# Designing a minibinder against an HdeA/HdeB family protein

A phenylalanine on one of the target's helices lay at the heart of this site, with a tyrosine two turns away and charged side chains around the edges. The target was an HdeA/HdeB family protein from Aliiroseovarius, and the binder was an 85-residue minibinder. All structures and binding outcomes here were computed predictions, not laboratory measurements.

Target sequence: MRLSTILIAILTATVGRADMIDLDDPAAFCTQMAQAYDWSDNSDAVANCPCSFAGLKDQMTPGMFGITLNWQLDPATLRTNLPEDMTIANFYDTVAPVFGSVEQACGPMR

Starting binder: MKASYEEKLEIFRELVKFLYRQLKDVKGVDKKIKEGFKYIIDKKNKEPFKGNINLEEPSEEFVDAVLSLSMFDILELIRYVEKLN

Predicted complex (target, then binder):
């Protein structure tokens, strides 16, 4: 009983931001971004984030998109989430042009 | 703590390698990347970063500041460094 209660509470409490990222829910992602990067007085970032989410999603495979969103919210997990044969540097090479294109289309998000 | 720093350091070093590749045509790139990090971190924190900026033996404080940057921040750093060239 007490162990079962603890497990339920732990599971709900330990569903972290990365585990809660819905690849079809830009509002949820953008809320988490605003908290992680403190966009409280950055209305452009808040306004542009759903556009950026859509652009990243459209220009990446679902696997890379998921890795990218997790990376944005929790950079320390990047190596764990990448395929073993992809270096972190090659990941940056892959996503940087997409982020450049998205920023140009959607405006700044900082 | 030590293991956490070594994991963060790997990510930091790979980001620096990426920056050198992106900025391969920039003269004096080492100094300009340091200036770029100072610029973007100061802007993001809205106050001067007071830690040491050293790419070869970075402090834990500097590594943490860099890892808090988004890819959009990194792209702005690249543009800043390119304008210094």
């Amino acid at each position: 009983m007490r162990l079962s209660t603890i497990l339920i509470a732990i599971l709900t409490a330990t569903v972290g931001r990365a585990d809660m990222i819905d690849l079809d829910d830009p509002a949820a992602f953008c809320t988490q971004m605003a908290q992680a990067y403190d966009w409280s007085d950055n209305s452009d970032a808040v306004a542009n984030c759903p556009c950026s989410f859509a652009g990243l999603k459209d220009q990446m495979t679902p696997g890379m998109f998921g890795i990218t969103l997790n990376w944005q919210l929790d950079p320390a997990t990047l190596r764990t989430n990448l395929p073993e044969d992809m270096t972190i540097a090659n990941f940056y090479d892959t996503v940087a042009p997409v982020f450049g294109s998205v920023e140009q289309a959607c405006g700044p998000m900082r | 703590m030590k293991a956490s720093y070594e994991e963060k350091l790997e990510i930091f070093r790979e980001l620096v390698k990426f920056l050198y590749r992106q900025l391969k045509d920039v003269k004096g790139v080492d100094k300009k990347i340091k200036e770029g990090f100072k610029y973007i971190i100061d802007k993001k924190n809205k106050e001067p970063f007071k830690g040491n900026i050293n790419l070869e033996e970075p402090s834990e404080e500097f590594v943490d500041a860099v890892l808090s940057l988004s890819m959009f921040d990194i792209l702005e750093l690249i543009r800043y460094v390119e304008k210094l060239n």

In the starting model, the binder's helix 1 lay along target A76, I88, Y92, D93 and A96. From helix 4, binder M71, F72 and L75 gathered around that phenylalanine, target F99, while binder E76 and R79 paired with target R110 and E103. Each step mutated the best design so far and was compared with it.

## The two contact helices and their charged edges

In step 1, the sequence containing E14Y and R21Q was predicted to bind more loosely. On helix 1, the new tyrosine rested against target I88, as the glutamate had. The glutamine gave up the arginine's salt bridge to target D93 and only grazed that residue. Either mutation could have been responsible, and the starting design stayed.

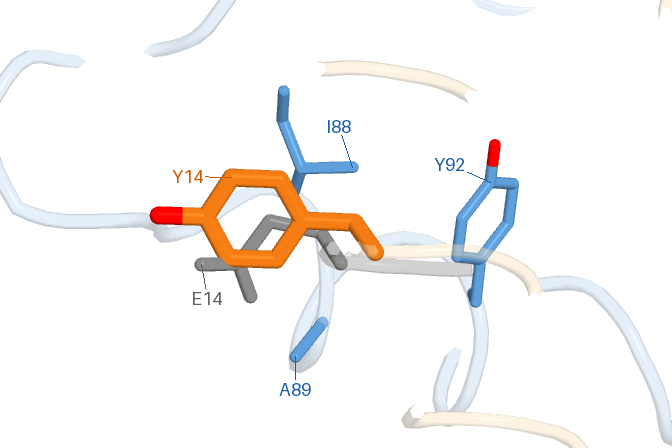
E14Y beside target I88, A89 and Y92, with the old side chain gray, the new one orange and target residues blue. The close-ups each come from a single predicted structure, whose polar contacts are dashed; the discussion ignores those that don't recur across predictions.

In step 2, F72K with R79H greatly weakened predicted binding, and the complex could not be modelled reliably. Binder F72 had lain against target F99, E103 and M109, and binder R79 had formed a salt bridge with E103. Putting a charge into a largely nonpolar site was probably costly, although the histidine's share was not separated out.

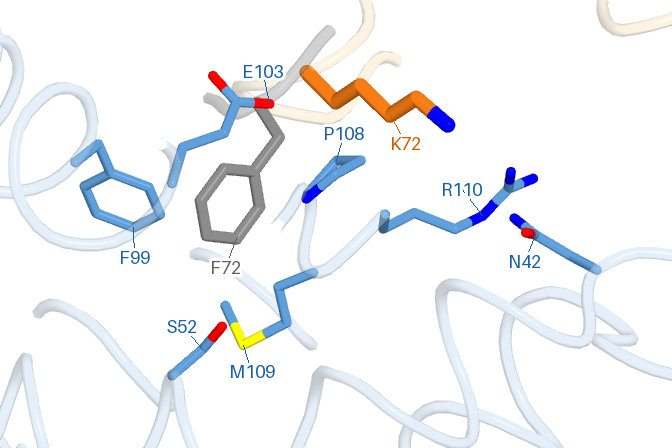
F72K with target S52, F99, E103 and M109.

In step 3, the binder with R21E and K46H roughly matched the starting design in predicted binding and was not kept. Binder position 21 lost its salt bridge to target D93. In a binder loop, H46 still touched target D41, but without the lysine's salt bridge. Neither ion pair seemed essential, which cast suspicion on E14Y in step 1.

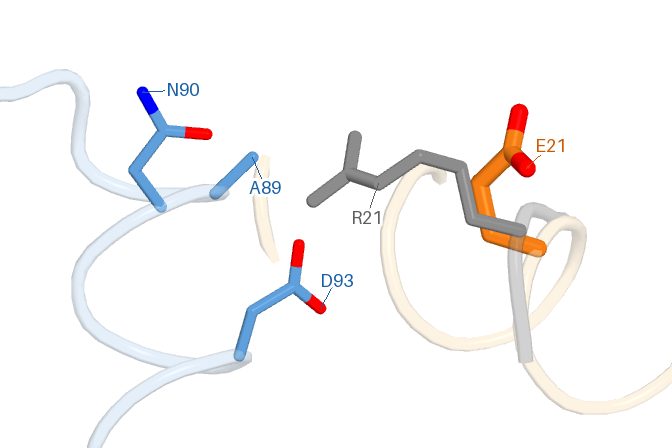
R21E near target A89, N90 and D93.

In step 4, the E14D variant was compared with the starting design, and its predicted binding was worse. Aspartate kept the charge and the contact with target I88, while contacts around target R110 shifted a little. Glutamate's extra methylene may have suited the nonpolar isoleucine better, since it holds the charge farther from the backbone.

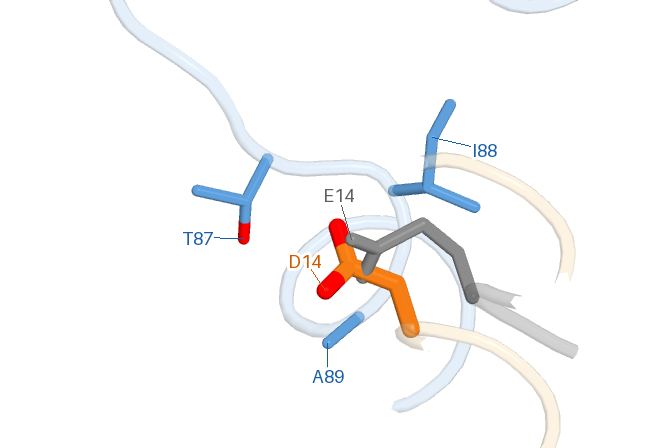
E14D beside target T87, I88 and A89.

## Helix 4 and the target's C-terminal arginine

In step 5, the sequence containing L69F and L75F was predicted to bind about as tightly and was set aside. Binder loop residue 69 lost its faint contact with target Y37. On helix 4, F75 reached target A96 and G100 as well as the F99 that leucine had touched. The wider contact brought no evident benefit.

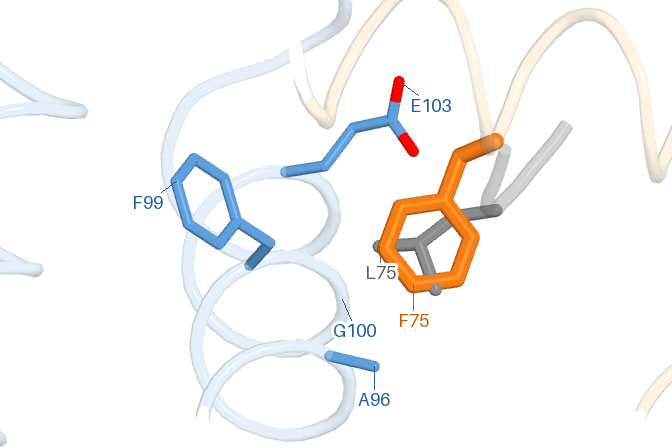
L75F against target A96, F99, G100 and E103.

In step 6, D73K with E76D improved predicted binding, and both were carried forward. Binder D76 kept the glutamate's contact and salt bridge with target R110, and K73 only brushed R110, as the aspartate had. Elsewhere, binder K43 no longer sat near that arginine. Relief of this repulsion may have helped, but neither mutation could be credited alone.

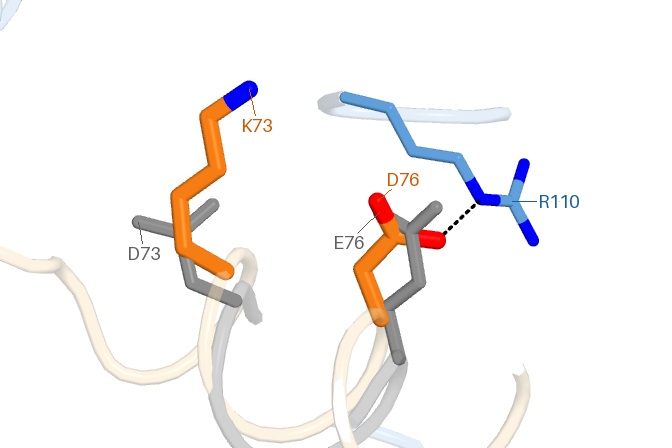
E76D and D73K beside target R110.

In step 7, the binder with L15F and D76Y was predicted to underperform the best design so far. Binder F15 met target Y92, as leucine had. Y76 still leaned on target R110 but could not form a salt bridge. Among other shifts, binder M71 lost contact with Y92. The missing ion pair was a plausible cause, as was the added bulk at position 15.

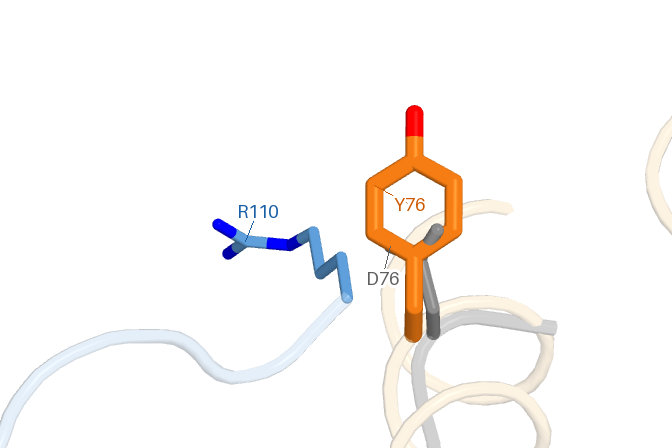
D76Y beside target R110.

## Helix 1 at positions 11 and 22

In step 8, the variant with I11V and Q22R was judged about equivalent in predicted binding and was not adopted. Like isoleucine, binder V11 touched target A76 and L78 and kept a backbone hydrogen bond with target Y92. R22 added only a glancing contact with target A96. A smaller branched side chain apparently sufficed at position 11.

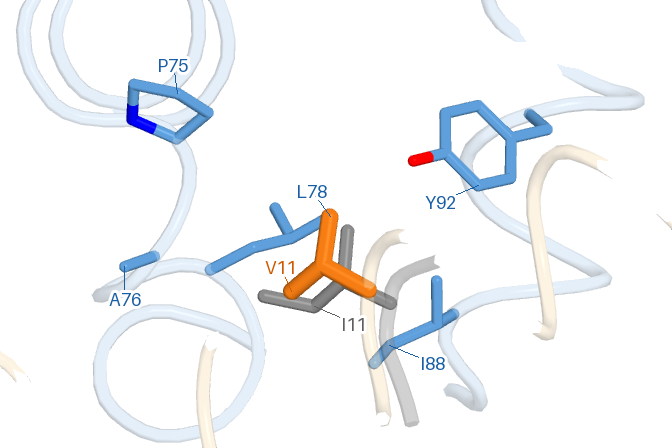
I11V among target P75, A76, L78, I88 and Y92.

## The surface around target F99 and E103

In step 9, the sequence containing L69M and R79Q bound with essentially unchanged predicted tightness and was not kept. Binder M69 skimmed target Y37, as leucine had. Binder R79 had paired with target E103 while lying near the like charge of target R110, whereas glutamine hydrogen-bonded to R110. Losing both an attraction and a repulsion may have evened out.

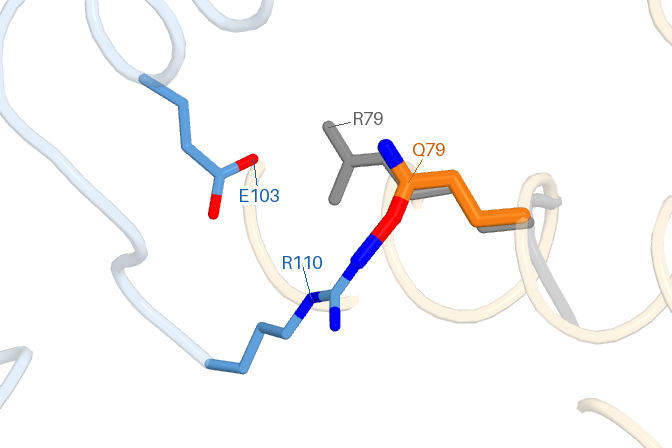
R79Q with target E103 and R110.

In step 10, K73I with L75F weakened predicted binding. Binder position 73 traded a faint contact with target R110 for one with target M109, and F75 touched target A96 as well as F99. Binder M71 and F72 also shifted their contacts. Since L75F had been tolerated in step 5, isoleucine at this peripheral position was the likelier cause, though the surrounding sequence differed.

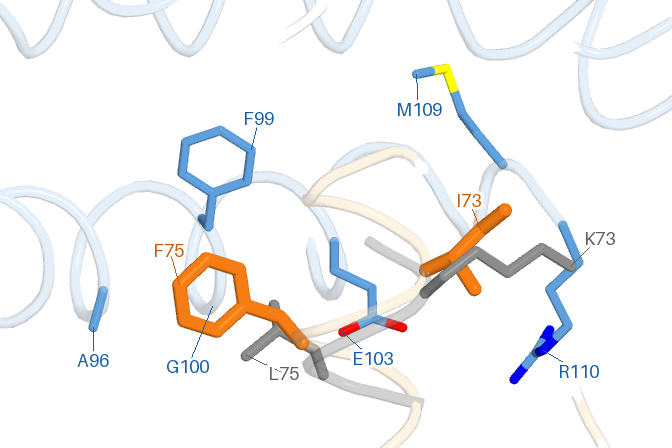
L75F and K73I with target A96, F99, M109 and R110.

In step 11, the binder with E14D and F72L fell far below the best design so far in predicted binding, with no dependable placement on the target. Binder E14 had touched target I88 and Y92, while F72 had covered target F99, V102, E103 and M109. E14D alone had cost less in step 4, so losing the aromatic ring probably added to the damage.

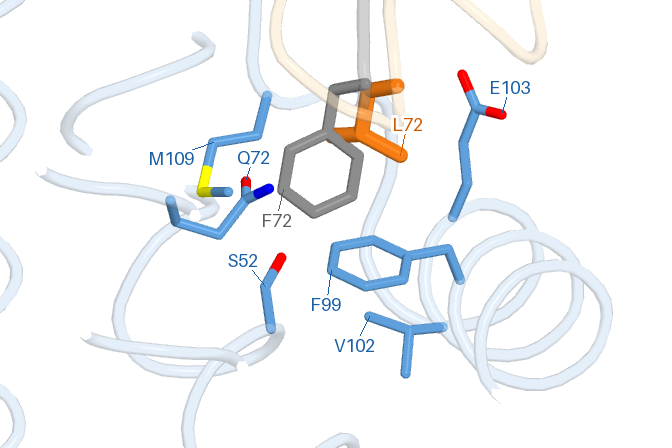
F72L with target S52, F99, V102, E103 and M109.

In step 12, the F72W variant was compared with the best design so far, and its predicted binding was better. Binder W72 kept all four of the phenylalanine's partners, reached target S52 and L56, and hydrogen-bonded to the backbone of target F99. The larger indole likely filled the pocket more fully while supplying an NH donor that phenylalanine lacks. This mutation was carried forward.

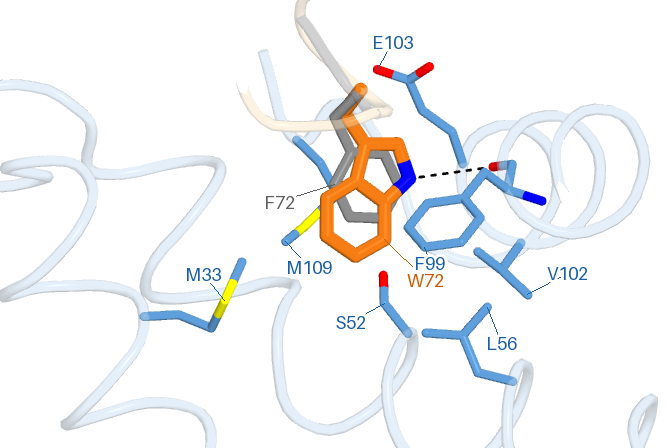
F72W among target M33, S52, L56, F99, V102, E103 and M109.

## The I88 and Y92 patch and the interface margins

In step 13, the sequence containing E14R and L15V was predicted to bind far more loosely, and its position on the target became uncertain. Binder E14 had touched target I88 and Y92, and L15 had also rested on Y92. Reversing one residue's charge while shortening its neighbour may have disrupted this patch, but their effects could not be separated.

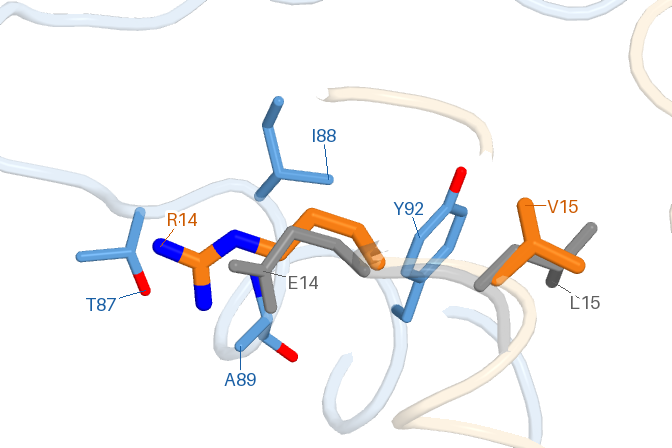
E14R and L15V, laid onto the earlier design's pose, beside target T87, I88, A89 and Y92.

In step 14, K8W with K73E had little effect on predicted binding, and neither was retained. On helix 1, W8 made less contact with target A76 than lysine had. Binder I11 lost its contacts, while E7 and E14 gained some. E73 lay against target R110 just as K73 had, suggesting that a positive charge there had not been the key to step 6.

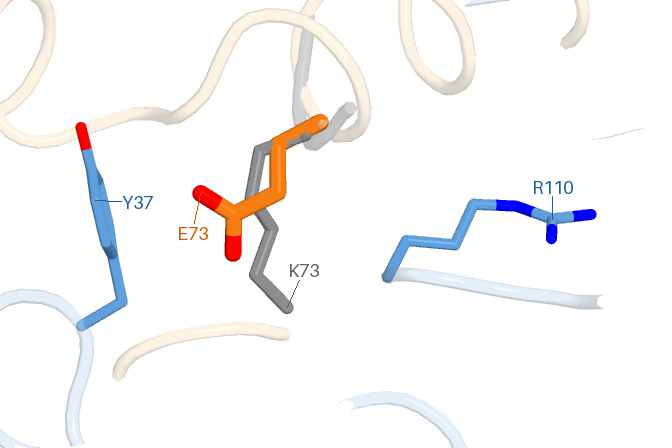
K73E with target Y37 and R110.

In step 15, the binder with E14D alone was predicted to underperform the best design so far. The aspartate left target Y92, touched target I88 and A89, and hydrogen-bonded to their backbone. Binder I11 lost its links to target L78 and Y92, and W72 lost its hydrogen bond to target F99. The shorter side chain may have shifted the binder's seating in a way the new bonds could not repay.

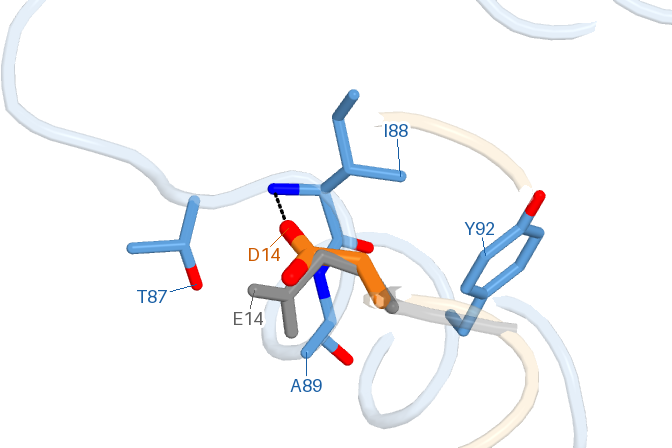
E14D beside target T87, I88, A89 and Y92.

In step 16, the R79K variant was judged about equivalent in predicted binding and was not kept. On the binder's helix 4, lysine reproduced both the salt bridge with target E103 and the closeness to target R110. Together with step 9, this suggested that arginine was not specifically required.

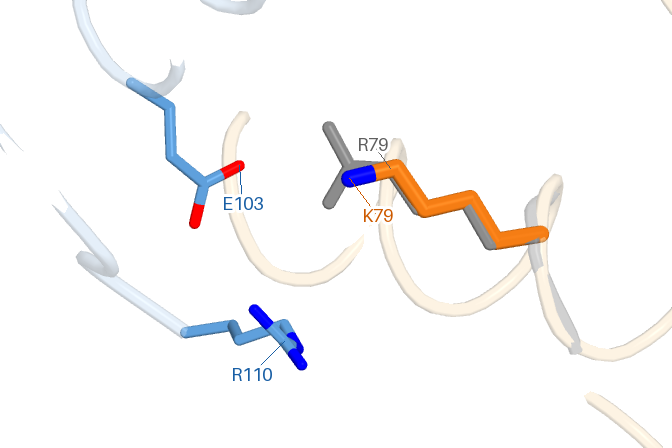
R79K with target E103 and R110.

In step 17, the sequence containing L15K and L75I was predicted to bind much more loosely. Binder K15 still met target Y92 and I75 still met target F99, but binder E10 lost target I88, and I11 lost target L78 and Y92. These losses hardly explained so large a drop. A charge in place of a packed leucine may have been costly, as may a β-branched residue within helix 4.

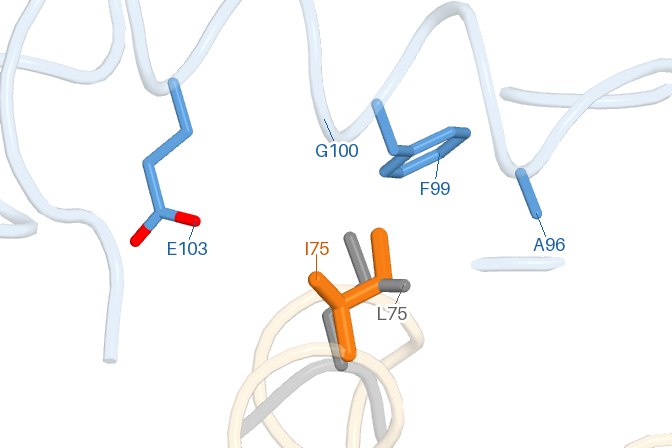
L75I against target A96, F99, G100 and E103.

In step 18, E10V with K46L weakened predicted binding. On helix 1, valine scarcely reached target I88, where glutamate had made firm contact. Binder L46 lost the lysine's salt bridge and all steady contact with target D41. Because that bridge had seemed dispensable in step 3, the shorter residue at position 10 was a reasonable suspect, though histidine had at least kept touching D41.

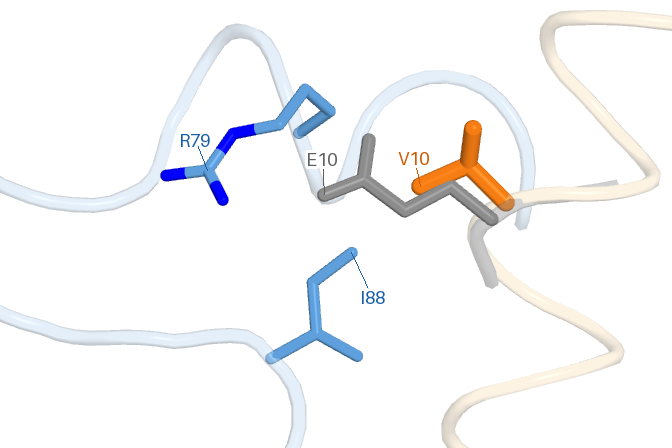
E10V near target R79 and I88.

## What this target wants from a binder

The best design overall came from step 12 and carried D73K, F72W and E76D. Its predicted binding was far better than that of the start, and its interface was modelled with confidence.

Final binder: MKASYEEKLEIFRELVKFLYRQLKDVKGVDKKIKEGFKYIIDKKNKEPFKGNINLEEPSEEFVDAVLSLSMWKILDLIRYVEKLN

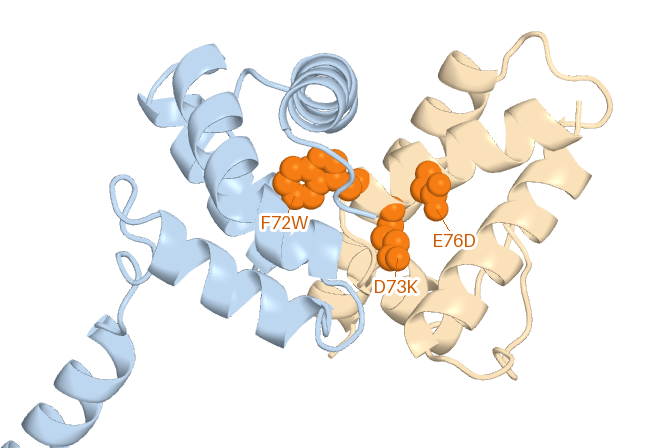
The whole final complex, with the target pale blue, the binder pale orange and side chains that differ from the start as orange spheres.

The predictions favored a large aromatic residue at binder position 72, ideally tryptophan, which spanned target S52, L56, F99, V102, E103 and M109 and bonded to the F99 backbone. Nonpolar binder M71 and L75 completed the cluster around F99, although position 71 was never varied. On helix 1, the models favored glutamate at 14 and leucine at 15 against the target's I88 and Y92 patch, with E10 alongside and isoleucine or valine at 11.

At the edge, they favored an acid at binder position 76, facing target R110. Binder position 73 accepted either charge, and position 79 accepted arginine, lysine or glutamine. The salt bridges from binder positions 21 and 46 appeared optional.

The clearest mutation to avoid was E14D, which lowered predicted binding on its own in two backgrounds. Evidence from paired mutations also argued, less firmly, against lysine or leucine at binder position 72, tyrosine or arginine at 14, replacing L15, and removing the acid at 76.